User: The target is DUF5678 domain-containing protein, from Bacteria.
Target sequence: MSTIAFEKELAFFIENQQELVKKHLGKILVIKGKRVIGVYPTALEAYVETQKKYPLGSFMLQPCLPGPEAYTTTVTSTKIA
Starting binder design: MSLKNKKYLKKTLKLLEKYMVLKEIKDGGKIIIYEIKDGEKLKHGVERVEMFLEDSAVALTIYIKDYEPVYYNSTYELMYEFLKELLQ

The predicted pose of the binder on its target:
């Protein structure tokens, strides 16, 4: 099974990383589409709380950290090996 | 990969072996897949974890019973800390 790609969400984070870090440094962002739909102190809280609000929806969890270490760079090129 | 990231990857794999079963390694080791052991249930209902490994970051796809998969784009340290809580 290949990894699910979240190209839109990753692009949104990268484009807005500097601004998001100014507001939410060290938190976990919940991103769906081109929106931050939640901000939580831990990934577990982000997951649990977001599923309560959107039980059938998918979403991306993203640590709000500066620099390229915060994310993988090749979301779509690794699906099939 | 930095020594710090190798440390957390090793810790993560040890943690996964405790709770899950290695099902597949793909793409020259860049993709590692674990699934729940037969007949077992974890506290948060995780059934399958797929890891995509890069030198400085990792992406997780987490499958939980009755829910859509969750994608976690992370550092190796934060991946370990999350899974440590999630898999208990």
């Amino acid at each position: 099974m290949s990894t699910i790609a979240f190209e839109k969400e990753l692009a949104f984070f990268i484009e807005n990383q500097q601004e998001l870090v100014k507001k939410h440094l060290g938190k976990i962002l919940v991103i769906k589409g081109k929106r931050v739909i939640g901000v939580y102190p831990t990934a577990l809280e982000a997951y649990v709380e977001t599923q309560k609000k959107y039980p059938l929806g998918s979403f991306m969890l993203q640590p709000c950290l500066p620099g390229p270490e915060a994310y993988t760079t090749t979301v779509t090129s690794t699906k099939i090996a | 990969m930095s020594l710090k990231n190798k440390k957390y990857l090793k810790k993560t794999l040890k943690l996964l072996e405790k709770y899950m079963v290695l099902k597949e390694i793909k793409d020259g080791g860049k993709i590692i897949i674990y699934e729940i052991k037969d007949g077992e249930k974890l506290k948060h209902g995780v059934e399958r974890v797929e890891m995509f490994l890069e030198d400085s970051a990792v992406a997780l796809t987490i499958y939980i019973k009755d829910y859509e998969p969750v994608y976690y784009n992370s550092t190796y340290e934060l991946m370990y800390e999350f899974l440590k809580e999630l898999l208990q």
The structures of target and binder together are computed models, and the outcomes are predictions from them, not measurements. Take the candidate A59→L + V70→F + N73→R. What do the old residues do?

Model: A59 only grazes the target's T72. V70 sits on strand 5 of the binder, against the target's Y47, F59 and L61. N73, on the same strand, pairs backbone to backbone with L61, and its side chain hydrogen-bonds to Q62 and T72. Predicted affinity is far lower with the three substitutions, so the starting design remains the current lead. The model settles on no reliable placement, so there are no new contacts to read. One likely problem is R73, a long charged side chain where a small polar one fits.

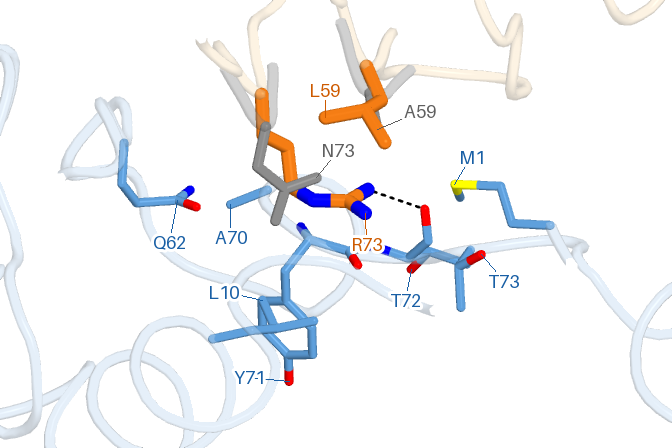
N73→R and A59→L near the target's Q62, Y71, T72 and T73, with the old side chains in gray, the new ones in orange and the target's residues in blue. Each close-up shows one of several predicted models, with close polar atoms joined by dashes; a bond that most other predictions lack is treated as absent in the text.

User: What about Y71→W + F82→L?

Model: Y71 is in strand 5, touching the target's F6 and M60 while its backbone pairs with F59 and L61. F82 is in helix 2 and lies against A43 and L44. This candidate scores far below the current lead, which stays. Its pose is too uncertain to show what W71 or L82 touches. Both substitutions alter the size of an aromatic contact, which may be the trouble, but the pair can't be separated.

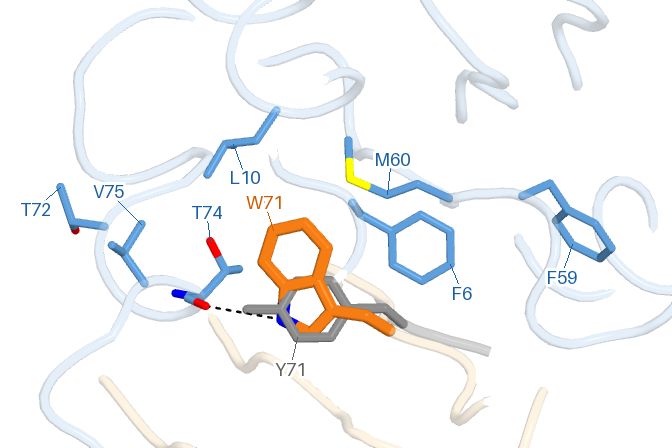
Y71→W beside the target's F6, F59 and M60.

User: Next, R48→K + Y67→E. Is either residue doing much?

Model: R48 merely brushes the target's M1, and Y67 rests on Q51. Predicted affinity is higher, and this candidate becomes the current lead. K48 has no lasting contact, while E67 now touches L56. The whole pose shifts: F52 reaches T76 and the backbone of P69 pairs with G57, while H44 lets go of L44 and I64 of Y47. The contacts don't say which substitution helps, or why.

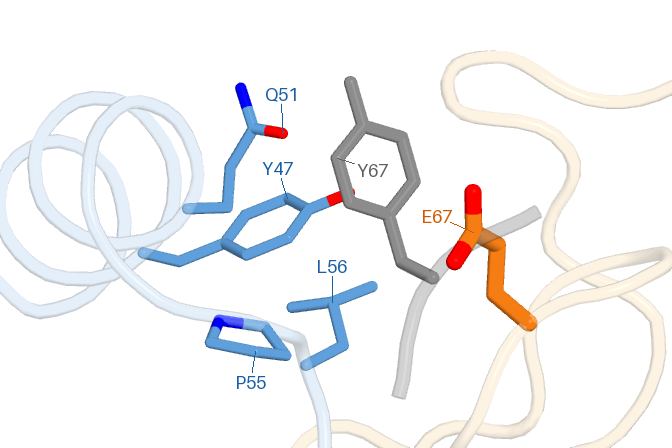
Y67→E near the target's Y47, Q51, P55 and L56.

User: Now E67→L + L86→R, built on that new lead.

Model: E67 touches the target's L56, and L86, in helix 2, packs against Y47. The result is a steep drop in predicted affinity, and the lead is unchanged. No trustworthy pose emerges. Arginine probably suits position 86 badly, since it brings a charge to a spot where leucine makes a nonpolar contact.

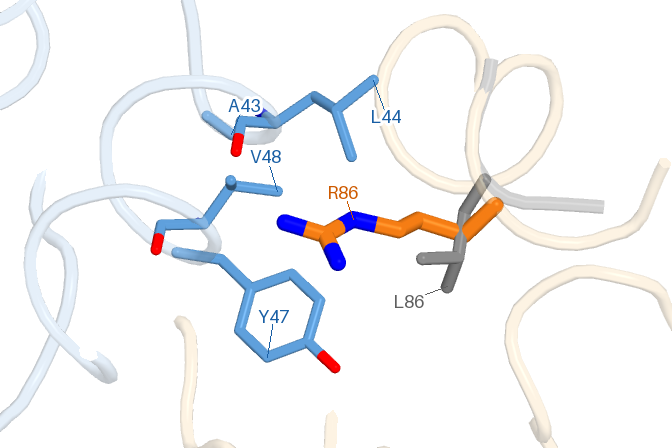
L86→R near the target's A43, L44, Y47 and V48, with the variant laid onto the earlier design's pose.

User: And Y63→E + E68→I + F82→W?

Model: The side chain of Y63 hydrogen-bonds to the backbone of the target's T78. E68 leans on L56, and F82 covers A43 and L44. Together the substitutions score far below the current lead, so none is kept. The model can't place the complex with confidence. Tryptophan may simply be too bulky at 82, though the other two changes could be just as much to blame.

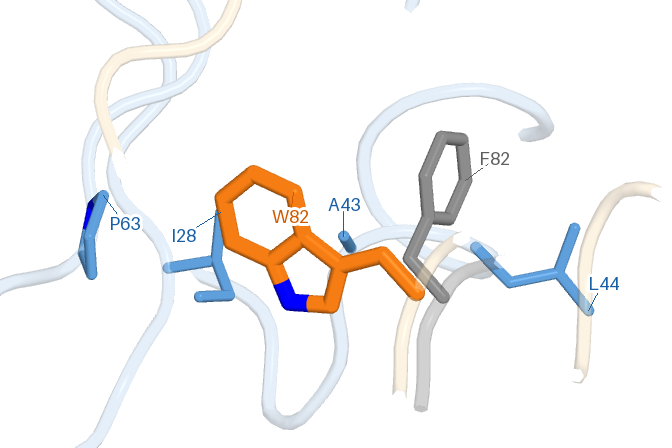
F82→W beside the target's I28, A43, L44 and P63.

User: How does V70→S + Y72→W + E85→M fare?

Model: V70 now touches the target's Y47 and L56. Y72 lies among I28, A43 and L61, and E85 rests on L44. Predicted affinity falls a long way, and the lead stands. With no dependable pose, the new contacts are unknown. Serine is smaller and more polar than valine, so it probably fills that nonpolar spot poorly; the shares of the other two are open.

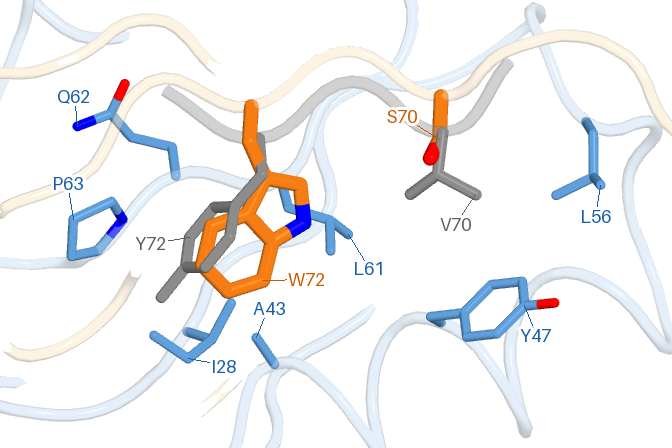
Y72→W and V70→S near the target's I28, A43, Y47, L56 and L61, laid onto the earlier design's pose.

User: Consider A57→I + S74→M.

Model: A57 is a loop residue tucked against the target's Y71 and T72, and S74 just grazes P63. The candidate is predicted to be far weaker, and the lead is kept. Again the modelled placement is unreliable. Both new side chains are much larger than the old ones, so crowding is a reasonable guess.

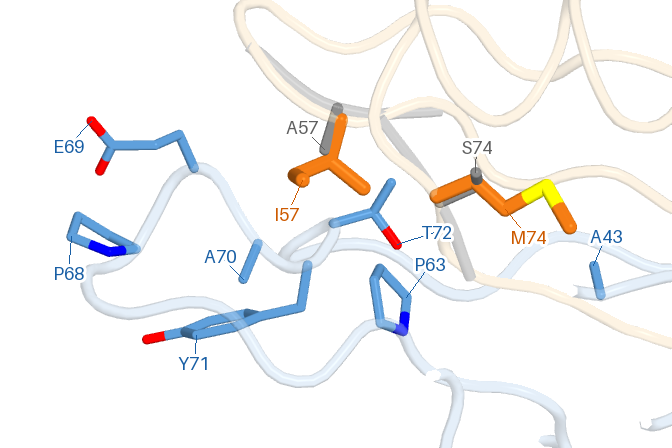
A57→I and S74→M near the target's P63, E69, Y71 and T72, laid onto the earlier design's pose.

User: What of S56→G + E85→P?

Model: S56 touches the target's E69 from a loop, while E85 touches L44 from helix 2. This one also scores far below the lead, which doesn't change. Here the pose can be read: G56 only skims E69, P85 still meets L44, F82 gains Y47 and F52 loses T76. Those shifts look too small to explain the fall. Proline fits poorly inside a helix, which may matter more than any contact.

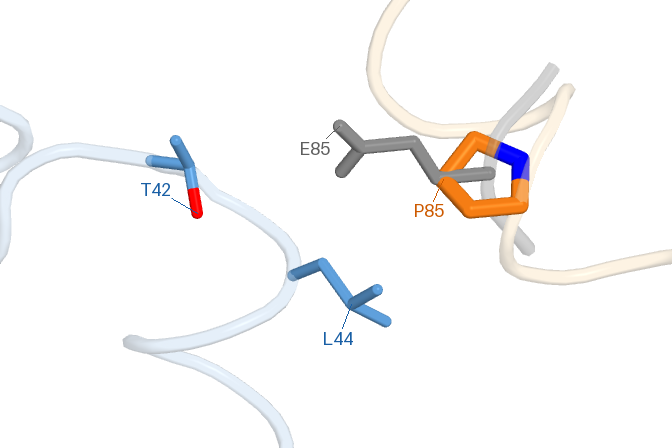
E85→P beside the target's T42 and L44.

User: Then E50→Y + E54→H + V70→F.

Model: E50 has no steady contact. E54 sits against the target's T72 and T73, and its side chain hydrogen-bonds to T73 and T74. V70 touches Y47 and L56. Predicted affinity is much lower, so the lead holds. Yet Y50 gains S77, including a hydrogen bond to its backbone, and F70 spreads over Y47, L56, F59 and L61. H54 keeps only T72, and F52 loses T76. The contacts don't account for so large a loss.

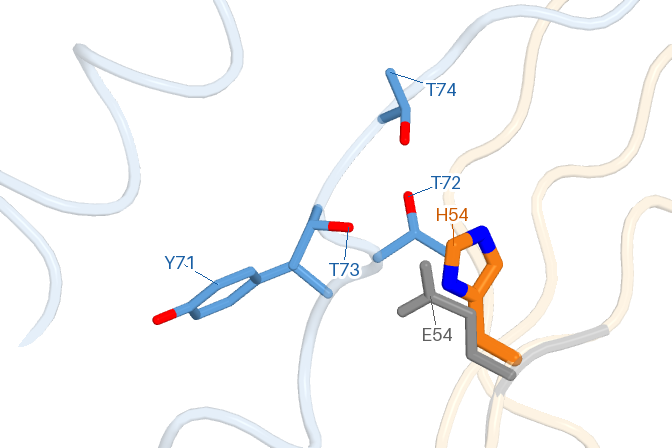
E54→H near the target's Y71, T72, T73 and T74.

User: Try V58→H + S74→Q.

Model: Neither residue does much: V58 skims the target's T72 and S74 skims P63. Even so, the prediction is far worse and the lead remains. No confident arrangement comes out. Both replacements are larger and may not fit where the old side chains only just meet the target.

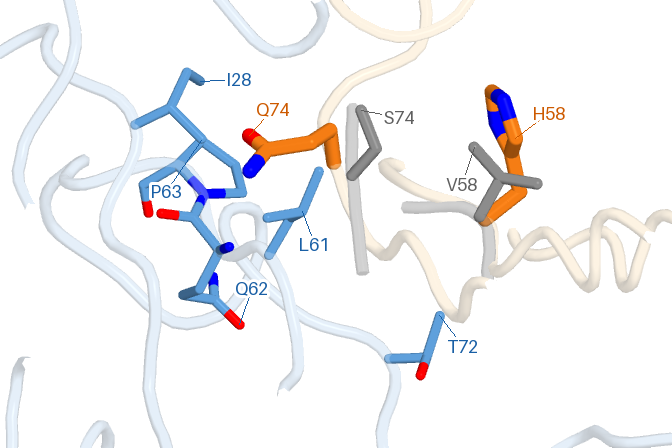
S74→Q and V58→H near the target's L61, Q62, P63 and T72, laid onto the earlier design's pose.

User: And E50→L + F82→L?

Model: E50 still lacks a steady partner, while F82 covers the target's A43 and L44. Computed affinity drops sharply, leaving the lead in place, and the pose can't be trusted. Leucine is smaller than phenylalanine and probably covers that nonpolar patch less well, although E50→L may contribute.

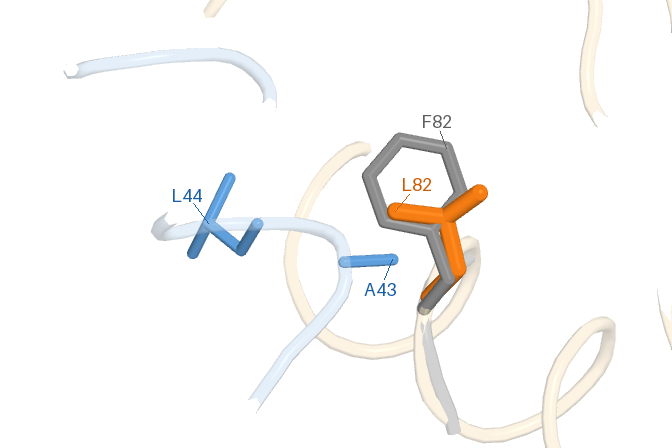
F82→L beside the target's A43 and L44, laid onto the earlier design's pose.

User: Next is F52→Y + P69→Y.

Model: F52 lies on the target's T74 and T76. P69 offers only its backbone, paired with G57. The candidate scores above the lead and replaces it. Y52 keeps the same two threonines. Y69 keeps the backbone pairing and adds contacts with F6, G57 and I80, while E50 picks up a hydrogen bond to T78. The large aromatic side chain at 69 plausibly helps by covering more nonpolar surface, but the two substitutions aren't tested apart.

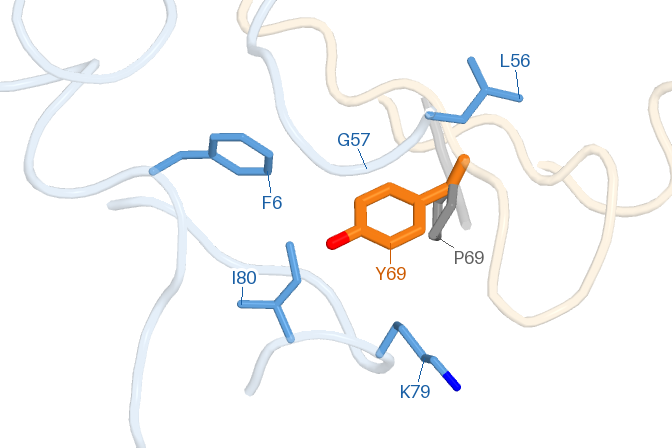
P69→Y near the target's F6, L56, G57, K79 and I80.

User: From there, Y69→E + L78→F + L86→V.

Model: Y69 covers the target's F6, G57 and I80, L78 touches P63, and L86 touches Y47. All three substitutions are dropped, because predicted affinity is far lower. The pose is unresolved. A charged glutamate next to F6 and I80 is a likely weakness, with the two helix changes as possible partners in the loss.

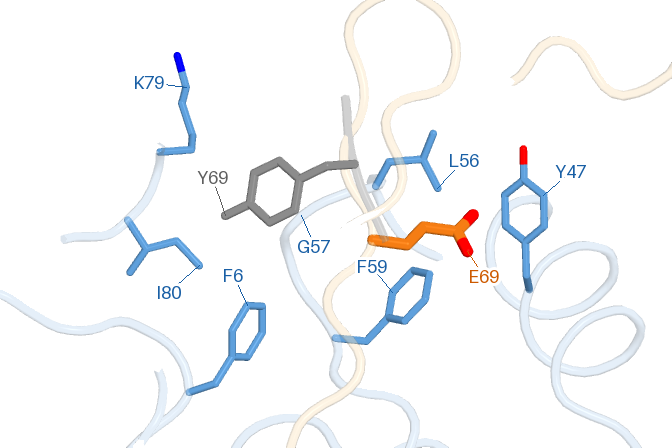
Y69→E near the target's F6, L56, G57, K79 and I80, laid onto the earlier design's pose.

User: How about G45→N + N73→S?

Model: G45 has no steady contact. N73 touches the target's M60, Q62 and Y71, pairs its backbone with L61, and hydrogen-bonds through its side chain to Q62 and T72. The pair scores far below the lead, which stays. No reliable pose is found, so nothing here shows which substitution does the harm.

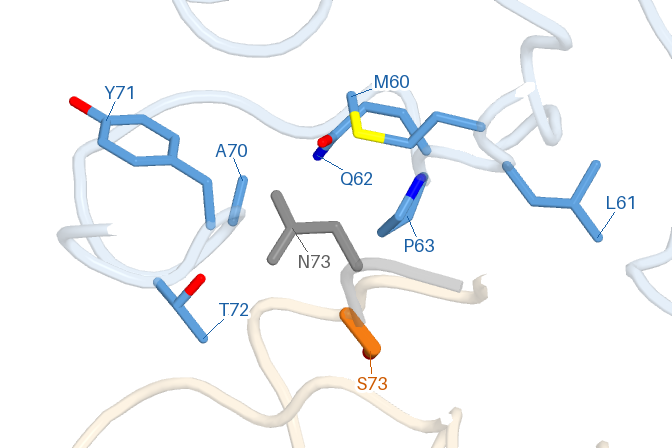
N73→S near the target's M60, L61, Q62, Y71 and T72, laid onto the earlier design's pose.

User: And E50→Y + E67→D?

Model: E50 touches the target's S77 and T78 and hydrogen-bonds to T78, while E67 forms a salt bridge with K79. Predicted affinity is about the same, so the lead is retained. Y50 moves to T76, and D67 loses its partner, perhaps because aspartate is shorter. Either those polar contacts count for little, or a gain and a loss cancel out.

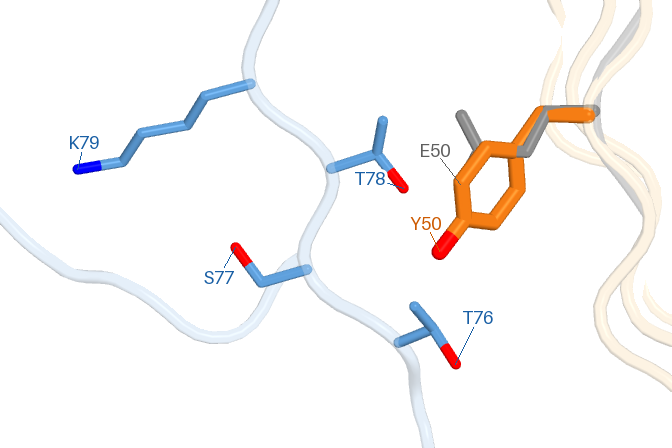
E50→Y near the target's T76, S77, T78 and K79.

User: Now E54→A + E68→G + N73→S. That puts serine at 73 in different company.

Model: E54 hydrogen-bonds to the target's T73 and touches T72, E68 rests on L56, and N73 has the contacts just described. Predicted affinity is higher, and this becomes the current lead. A54 and G68 barely reach the target. S73 keeps its backbone pairing with L61, its hydrogen bond to Q62 and its contact with M60, but loses T72. Y52 gains a hydrogen bond to T74. Fewer contacts with a better score is not something the contacts explain. It does show that serine at 73 can be accommodated, which casts some suspicion on G45→N.

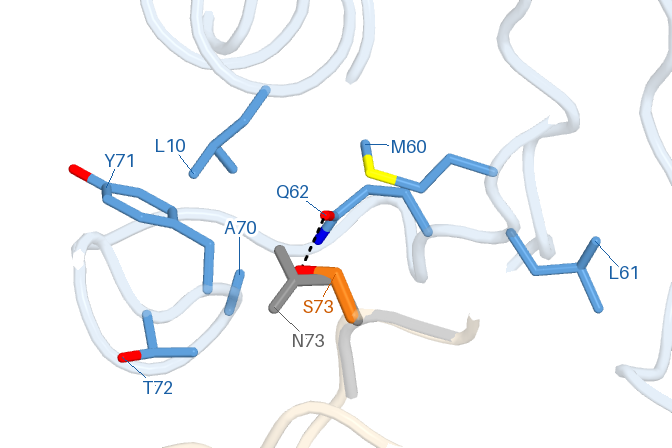
N73→S near the target's M60, L61, Q62, Y71 and T72.

User: Last question on substitutions: K26→R + V58→M?

Model: K26 grazes the target's S77 and V58 grazes T72. The candidate scores far below the lead, so neither substitution is kept. R26 loses its light touch and M58 keeps its own. Elsewhere, Y69 loses I80, Y72 loses I28 and S73 loses M60, while H44 and E67 gain contacts. Weaker nonpolar contact along strand 5 may be part of the reason, but how these two changes cause it is unclear.

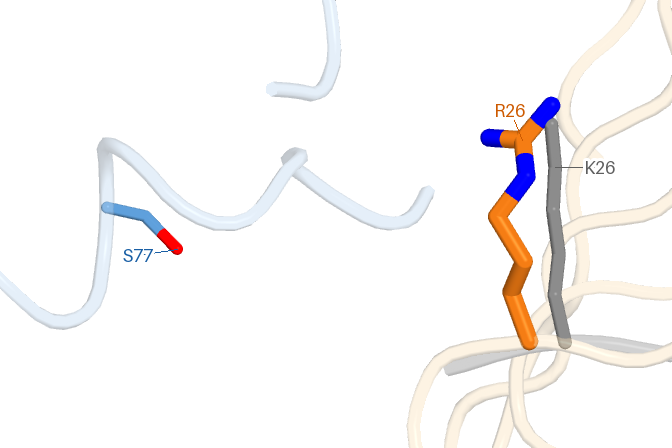
K26→R near the target's S77.

User: Which design comes out best?

Model: The one carrying R48→K, Y67→E, F52→Y, P69→Y, E54→A, E68→G and N73→S. Its predicted affinity is far higher than the starting design's.
Final design: MSLKNKKYLKKTLKLLEKYMVLKEIKDGGKIIIYEIKDGEKLKHGVEKVEMYLADSAVALTIYIKDEGYVYYSSTYELMYEFLKELLQ

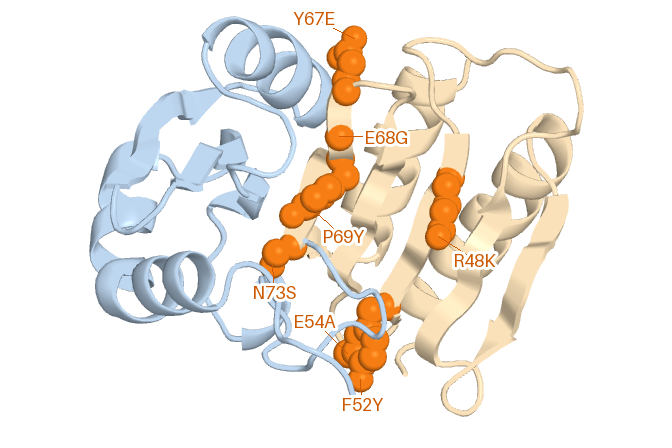
The whole final complex, with the target in pale blue, the binder in pale orange and the side chains that differ from the start as orange spheres.

User: So what does this target want from a binder?

Model: The predictions favor a strand that pairs with the target's edge around G57 and L61, with a nonpolar helix beside it. On the strand, keep Y71 against F6 and M60, and Y72 against I28, A43 and L61; tryptophan at either appears only in candidates that score far lower. Position 69 suits a large aromatic that reaches F6 and I80, not an acid. Position 70 suits valine, since both serine and phenylalanine come with large losses. Position 73 calls for a small polar side chain near Q62: serine works in the best design, though it also appears in one poor pair, and arginine looks unsuitable.

On the helix, keep F82 on A43 and L44, L78 on P63 and L86 on Y47. Avoid a charge at 86 and proline at 85. In the loop, keep A57 small beside Y71 and T72, and be wary of larger side chains at 58 and 74, even though they barely meet the target.

Some positions are more forgiving. An acid is accepted at 67, and the hydrogen bonds of E54 can be given up. Most of these substitutions are tested in company, so each lesson about a single position is a lead to follow, not a proof.